Side-chain swaps in a nanobody against an ASCH domain protein

The target is an ASCH domain-containing protein from Bacteria candidate phyla.

Target sequence: MKTTFNVQEPYRSQLLRGEKSIEGRLNKGKFSNLMPGDKIELENTGQIFLVERIAHYKNFQTMLQQEDISKIIPGISKIEEGITLYHQFYTPVQEKEYGVLAIHLKKEE

Starting nanobody, numbered sequentially rather than by an antibody scheme: QVQLQESGGGLVQPGGSLRLSCAASGSVSSITTMGWYRQPPGKQREWVATITRLGRINYADSVKGRFAISRDNAKNTVYLQMNDLKPEDTAVYYCNAYWDDDYSWGQGTQVTVSS

Structure prediction before any mutation:
Amino acid sequence: MKTTFNVQEPYRSQLLRGEKSIEGRLNKGKFSNLMPGDKIELENTGQIFLVERIAHYKNFQTMLQQEDISKIIPGISKIEEGITLYHQFYTPVQEKEYGVLAIHLKKEE
Amino acid sequence: QVQLQESGGGLVQPGGSLRLSCAASGSVSSITTMGWYRQPPGKQREWVATITRLGRINYADSVKGRFAISRDNAKNTVYLQMNDLKPEDTAVYYCNAYWDDDYSWGQGTQVTVSS
């Protein structure tokens, strides 16, 4: 069974171009069920990504400190800027409640 | 369960301006980001602009400097001010909303730039 996911712009385009290869998400819903080796499709593109590994963090700050930020949010190099960006999408309450995933994706050719 | 309704499309001469509106209803508190896409005749739908609930804006290069997106969170409405319109801006313009890993789309509004 093939799982689909969505990514908002501009990050969707960055992912399709291969500039971004790590997807940061709250550890909830369908993303909490992903495992290394799973294949997921970026919805309405036909592009399949292989989940290579999944790292768990307590918050986005720790994720951005431990991961290659240039592969998560191309064009942002400062941790504080990245934290501010993620809080555009997720509240600090959600962040504390669920924790954070760094989902390492390999574009399937 | 987010419904989107666009308005403001029409016929305009090159160099003219239009303002598009898109009102969201339904489960609006879950919306993270609103935006605009367009589909030129015979071409694939392409991204135009996005604005997050806290006001972070991004534009496609082709419209940067000519289009301005804005958002009224109290009305759950996003706007697209289109200035210095060119024939290549002719398209059906779609509003969208991103929420909980899902997209909702409006039905589209036609913008035609022709002399």

All structures and changes in binding described here are computed predictions, not measurements.

Round 1. The first swap is p.Asp101His, in the binder's CDR3. The aspartate forms salt bridges with target Arg25 and Lys30, hydrogen bonds with Asn6, and lies against Asn6 and Phe31. Carrying this swap, the binder is predicted to be impaired in binding relative to the starting sequence, which remains the working design. The variant cannot be placed reliably on the target, so its contacts are unknown. A larger, mostly neutral ring is probably a poor substitute for a carboxylate between two positive groups.

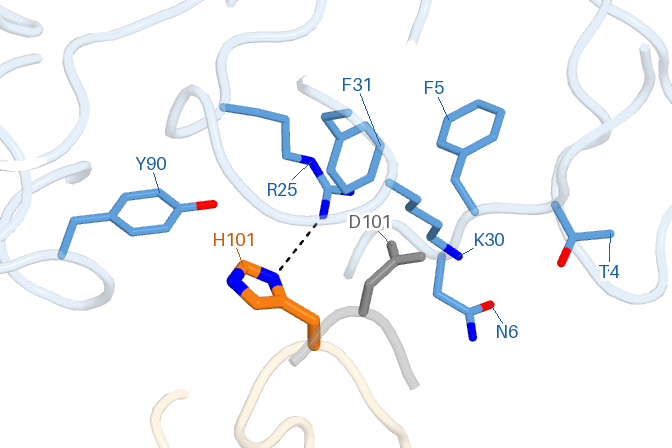
The p.Asp101His swap near target Asn6, Arg25, Lys30 and Phe31, with the old side chain in gray, the new one in orange and target residues in blue. Dashes in these pictures mark polar contacts in a single prediction; the description keeps to bonds found in a majority of the models.

Round 2. In CDR2, p.Leu54Gln replaces a leucine that rests against Gln88, on a target helix. In the prediction, the swap appears to compromise binding, and it is dropped. No dependable binding geometry emerges. Glutamine could in principle hydrogen bond with another glutamine, but nothing here shows that it does, and the cause of the loss is unclear.

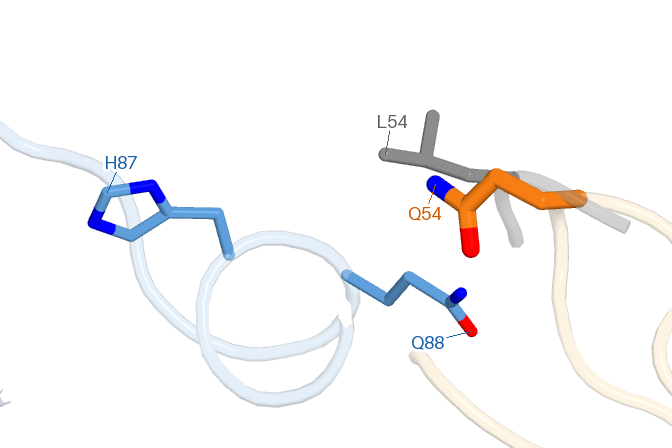
The p.Leu54Gln swap beside target His87 and Gln88.

Round 3. Two swaps come together, p.Leu54Tyr and p.Tyr98Met. Binder Leu54 touches target Gln88, while Tyr98, in CDR3, lies along target Asn6 and Gln8 and hydrogen bonds with Arg25 and the Asn6 backbone. In simulations of the complex, the double variant is predicted to bind less favorably than the working design, and neither swap is kept. Its position on the target is uncertain. Trading a flat ring for flexible methionine may cost surface contact, but this round cannot separate the two changes.

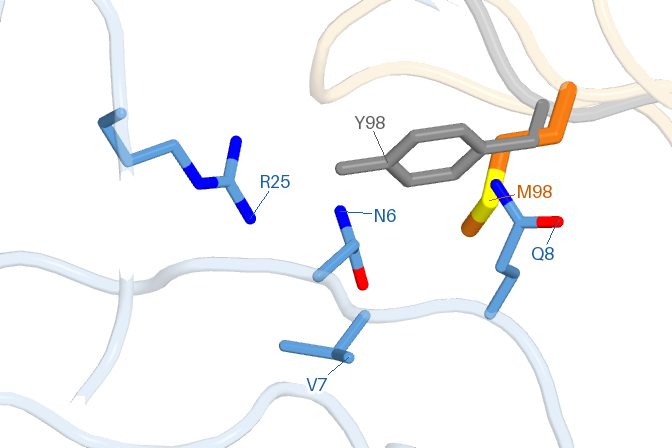
The p.Tyr98Met swap with target Asn6, Val7, Gln8 and Arg25.

Round 4. The swap p.Leu54Val shortens the binder side chain that meets target Gln88 and moves its branch point next to the backbone. It is expected to weaken the complex, so leucine stays. The model gives no trustworthy arrangement to inspect. Both residues are hydrophobic, which suggests that hydrophobicity alone does not decide what suits this position.

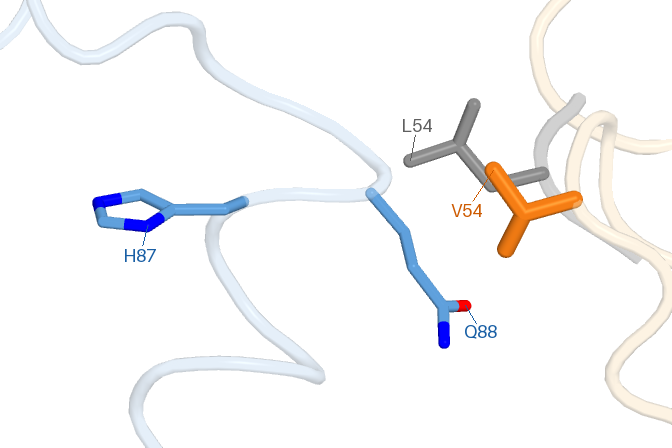
The p.Leu54Val swap beside target His87 and Gln88.

Round 5. In CDR3, p.Tyr103Phe removes a hydroxyl from a residue that touches target Asn6 and hydrogen bonds with the backbone of Val7. With this swap, the binder is essentially unchanged in predicted binding, and the working design keeps its tyrosine. The phenylalanine ring lies against Asn6 and Gln8 but makes no hydrogen bond. Either the bond to Val7 is worth little, or the added contact with Gln8 makes up for it.

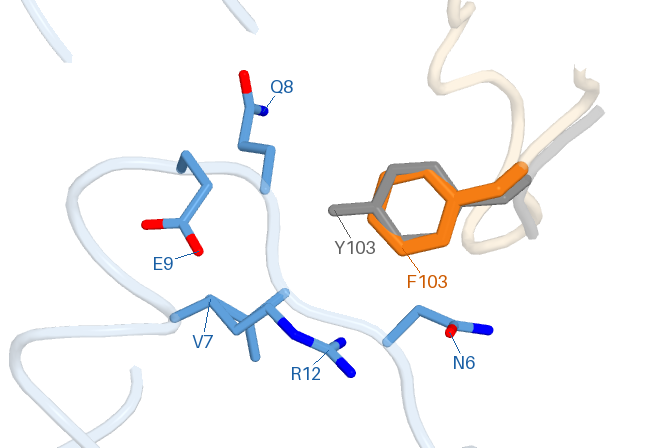
The p.Tyr103Phe swap along target Asn6, Val7, Gln8 and Glu9.

Round 6. The swap p.Thr52Val alters a CDR2 threonine that both touches target Gln88 and hydrogen bonds with it. By computation, it appears to compromise binding, and it is set aside. The variant has no well-defined placement. Valine has nearly the shape of threonine, with a methyl in place of the hydroxyl, so the missing hydrogen bond is the likeliest explanation.

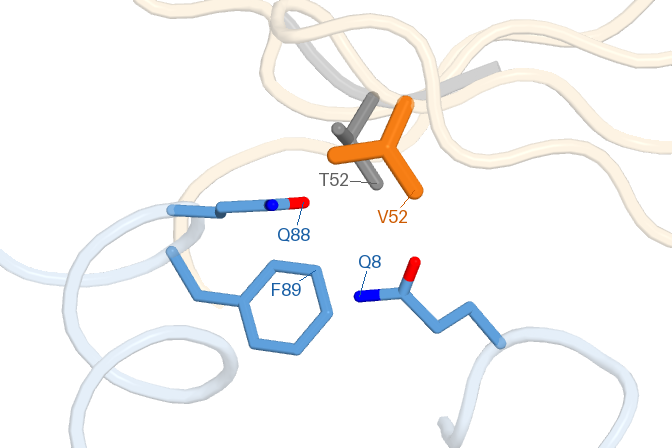
The p.Thr52Val swap among target Gln8, Gln88 and Phe89.

Round 7. This round combines p.Thr33Asp in CDR1 with p.Leu54Arg in CDR2. Binder Thr33 hydrogen bonds with target Gln8, and Leu54 leans on target Gln88. The variant is predicted to bind less favorably than the working design, and both swaps are discarded. Its contacts cannot be established with confidence. Each swap brings a charge to a position whose partner is neutral, which could be costly if the charge is shielded from water, but neither can be singled out.

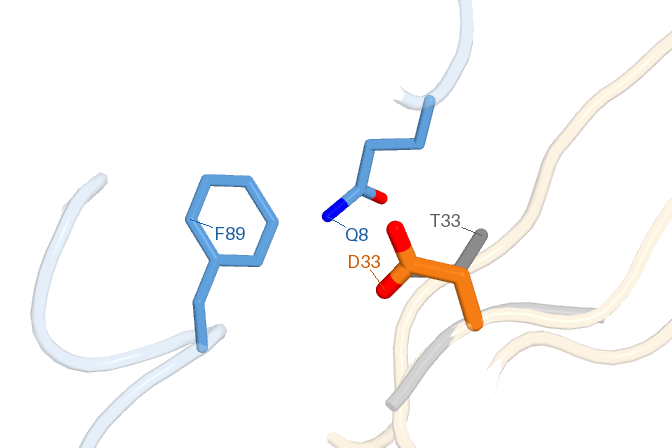
The p.Thr33Asp swap near target Gln8 and Phe89, with the variant laid onto the earlier design's pose.

Round 8. The swap p.Leu54Ile exchanges the binder leucine next to target Gln88 for its isomer. It is expected to weaken the complex and is not adopted. Again the binder finds no convincing orientation. Isoleucine, like valine, branches next to the backbone and restricts its conformation, so the shape of the loop may matter here more than side-chain volume.

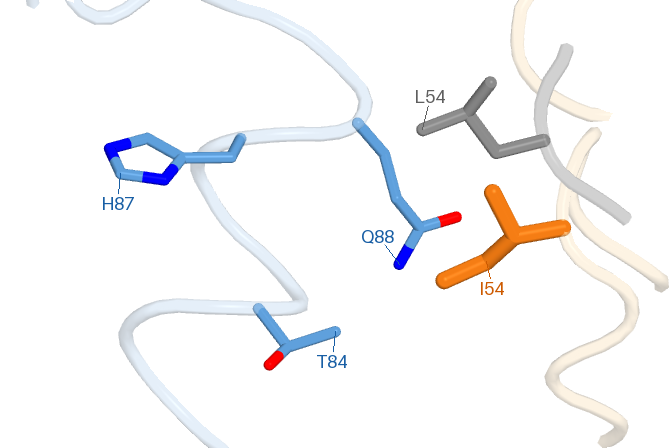
The p.Leu54Ile swap near target Thr84, His87 and Gln88.

Round 9. In CDR3, p.Asp100Arg reverses the charge of a residue that forms a salt bridge with Lys28, in a target loop. Carrying the arginine, the binder is predicted to be impaired in binding, and the aspartate is retained. No reliable complex is obtained. The swap presumably turns attraction into repulsion on a patch that also holds the positive target residues Arg25 and Lys30.

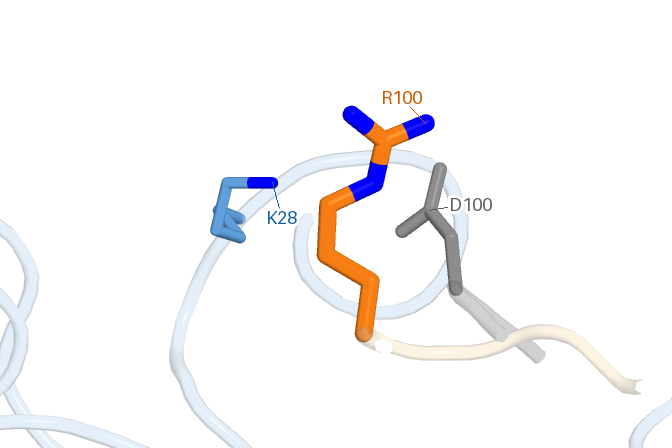
The p.Asp100Arg swap opposite target Lys28.

Round 10. The swap p.Tyr98Arg removes the binder ring that covers target Asn6 and Gln8, along with the hydroxyl available to bond with Arg25. In the model, it appears to compromise binding, so the working design is still the starting sequence. Where the arginine would sit is unresolved. It probably suffers both from losing the ring's broad surface and from bringing a positive charge close to target Arg25.

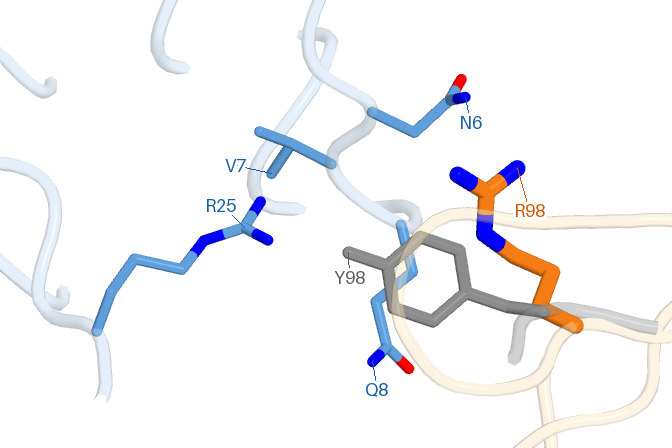
The p.Tyr98Arg swap with target Asn6, Val7, Gln8 and Arg25.

Round 11. The swap p.Tyr103Glu puts an acid in place of the binder tyrosine that touches target Asn6 and bonds with the Val7 backbone. In simulations, this variant is predicted to bind far more favorably, and it becomes the working design. Glu103 hydrogen bonds with Asn6, and binder Tyr98 gains contact with Val7. Meanwhile, binder Arg56 leaves target Leu85, and the backbone of binder Asp101 loses its bond to Asn6. A carboxylate is a good acceptor for an asparagine amide, which may explain why glutamate helps where phenylalanine does not. Still, one new hydrogen bond hardly accounts for so large a predicted gain.

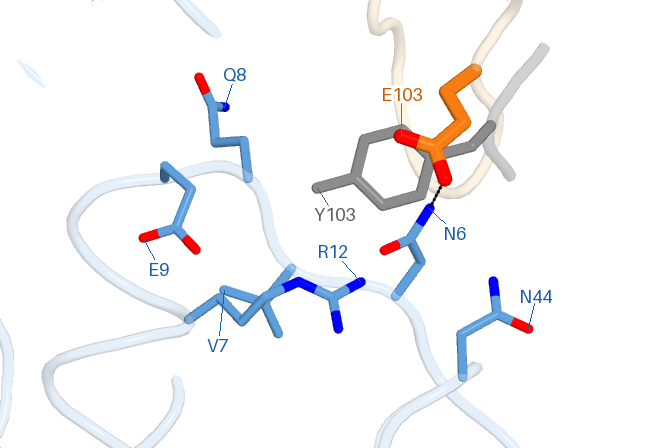
The p.Tyr103Glu swap near target Asn6, Val7, Gln8, Arg12 and Asn44.

Round 12. The swap p.Asp101Asn removes a charge while preserving size. Binder Asp101 pairs with target Arg25 and Lys30, touches Asn6 and Phe31, and bonds with the Asn6 backbone, though it also sits near the negative Glu43. The swap is expected to weaken the complex greatly, and it is rejected. Asparagine keeps the Asn6 and Phe31 contacts and hydrogen bonds with Arg25, and binder Arg56 returns to target Leu85, but both salt bridges disappear. With so much else preserved, the charge seems to be what counts, outweighing any repulsion from Glu43.

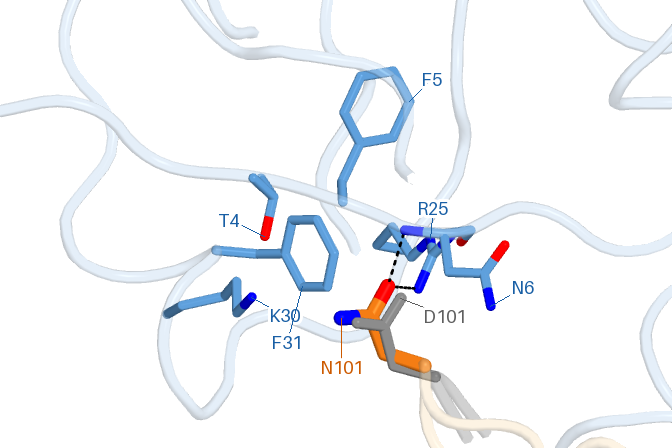
The p.Asp101Asn swap among target Asn6, Arg25, Lys30 and Phe31.

Round 13. Two CDR2 swaps are made, p.Leu54Tyr and p.Arg56Ile. In the working design, Leu54 contacts target Gln88 and Arg56 forms a salt bridge with target Glu81. Carrying both, the binder is improved in predicted binding, and the pair is carried forward. Tyr54 lies against Gln88 and bonds with it through its own backbone, while Ile56 settles onto Leu85 and Gln88. A snug nonpolar contact on this helix may be worth more than a salt bridge that competes with water, though neither swap can take the credit alone. The same tyrosine fares differently in round 3, with another partner swap and another background.

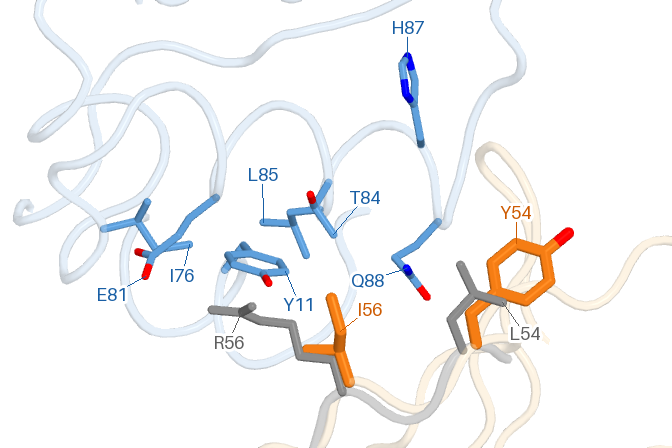
The p.Arg56Ile and p.Leu54Tyr swaps near target Glu81, Leu85, His87 and Gln88.

Round 14. The swap p.Tyr54Gly removes the whole side chain from a binder residue that touches target Gln88 and makes a backbone hydrogen bond to it. In the prediction, it appears to boost binding, and glycine enters the working design. The ring's contact is gone, but the backbone bond survives. The useful part of position 54 therefore seems to be its main chain. Glycine may let the loop turn with less strain, which would also fit the poor predictions for valine and isoleucine.

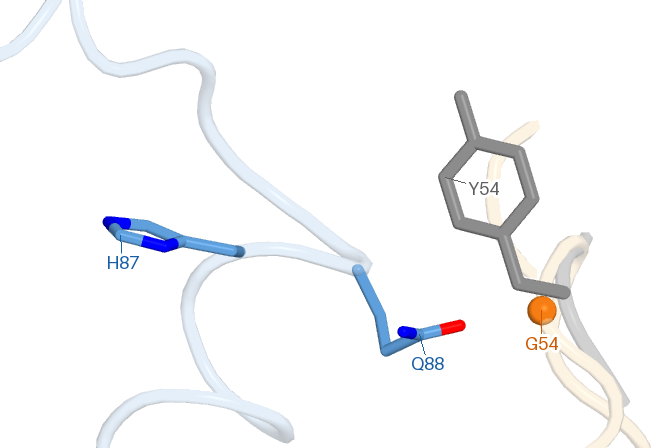
The p.Tyr54Gly swap beside target His87 and Gln88.

Round 15. The swap p.Tyr98Phe takes the hydroxyl from a binder ring that now spans target Asn6, Val7 and Gln8 and hydrogen bonds with the Asn6 backbone. The variant is predicted to bind more favorably than the working design and replaces it. Phenylalanine gives up the hydrogen bond but still covers all three residues. Nearby, binder Asp100 gains a backbone hydrogen bond to target Arg25 and contact with Tyr90. The ring, absent in the methionine and arginine variants, seems to be the valuable feature, and removing its hydroxyl may let CDR3 seat more closely.

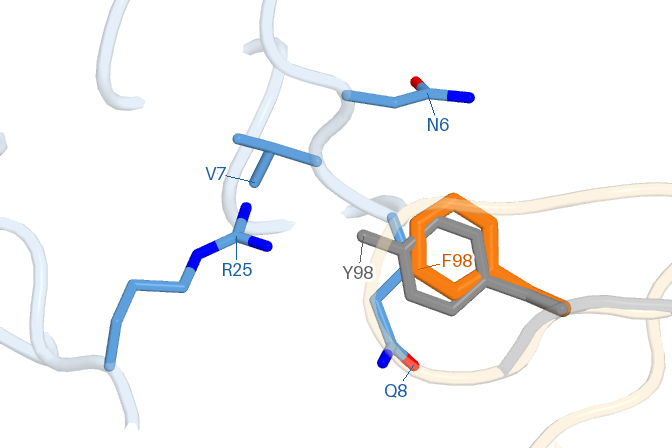
The p.Tyr98Phe swap with target Asn6, Val7, Gln8 and Arg25.

Round 16. This round pairs p.Ile56Phe with p.Asp101Ala. Binder Ile56 rests on target Leu85 and Gln88. Binder Asp101 touches target Phe5, Asn6 and Phe31, bonds with the Asn6 backbone, and bridges Arg25 and Lys30. Together the swaps are expected to weaken the complex severely, and neither is kept. Phe56 maintains the helix contacts and adds Thr84, but Ala101 only grazes Asn6, Arg25 and Glu43. Binder Asp100 also loses its salt bridge and backbone bond to Arg25 and its hydrogen bond to Tyr90. Given round 12, the missing carboxylate is the likelier cause, and the effect of Phe56 alone remains unknown.

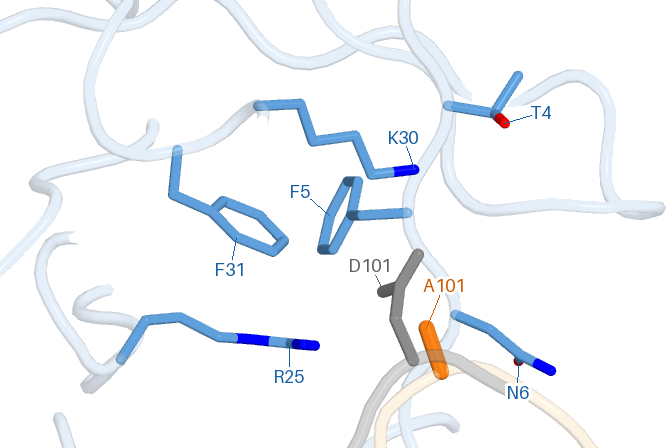
The p.Asp101Ala swap among target Phe5, Asn6, Arg25, Lys30 and Phe31.

Round 17. In CDR1, p.Thr33Ala trims a threonine that sits against target Gln8 and hydrogen bonds with it. With alanine there, the binder is predicted to be greatly impaired in binding, and threonine stays. Ala33 scarcely reaches Gln8. The changes extend to CDR3, where Asp100 loses its backbone bond to target Arg25 and its close contact with Tyr90, and Asp101 moves off target Phe31. Thr33 may thus help position the whole binder as well as supplying a hydrogen bond.

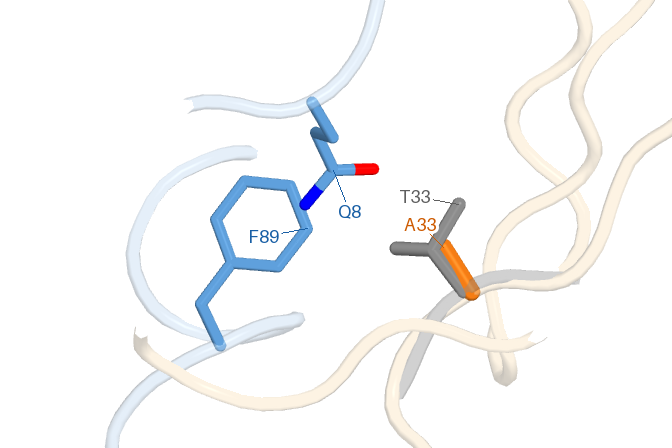
The p.Thr33Ala swap near target Gln8 and Phe89.

The best design overall is the one reached in round 15, carrying p.Leu54Gly, p.Arg56Ile, p.Tyr98Phe and p.Tyr103Glu. It is predicted to bind far better than the starting nanobody, and its interface is modelled with confidence.

Final sequence: QVQLQESGGGLVQPGGSLRLSCAASGSVSSITTMGWYRQPPGKQREWVATITRGGIINYADSVKGRFAISRDNAKNTVYLQMNDLKPEDTAVYYCNAFWDDDESWGQGTQVTVSS

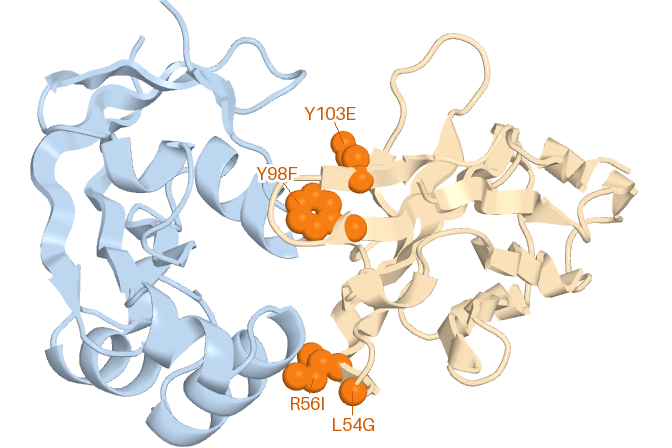
The whole final complex, with the target in pale blue, the binder in pale orange and the side chains that differ from the start as orange spheres.

The predictions favor a binder that serves three parts of this target. The basic patch around target Arg25 and Lys30 calls for aspartates at binder positions 100 and 101, both of which pair with Arg25 in the final model. The target loop from Asn6 to Glu9 favors a plain aromatic ring at 98, glutamate at 103 to bond with Asn6, and threonine at 33 to bond with Gln8. The helix bearing target Leu85 and Gln88 favors threonine at 52, glycine at 54 and, on the evidence of a paired swap, a nonpolar residue such as isoleucine at 56. Binder Thr32, Tyr37, Trp47, Thr50 and Asn58 add contacts with target Glu9, Pro10 and Phe89, but their importance is untested.

The same predictions argue against neutralizing Asp101, placing arginine at 98 or 100, removing the hydroxyl at 33 or 52, and putting valine, isoleucine or glutamine at 54. They favor keeping the charges that face the basic patch and the small hydroxyl groups that meet the target's two glutamines, while allowing side-chain bulk at 54 and the hydroxyl at 98 to go.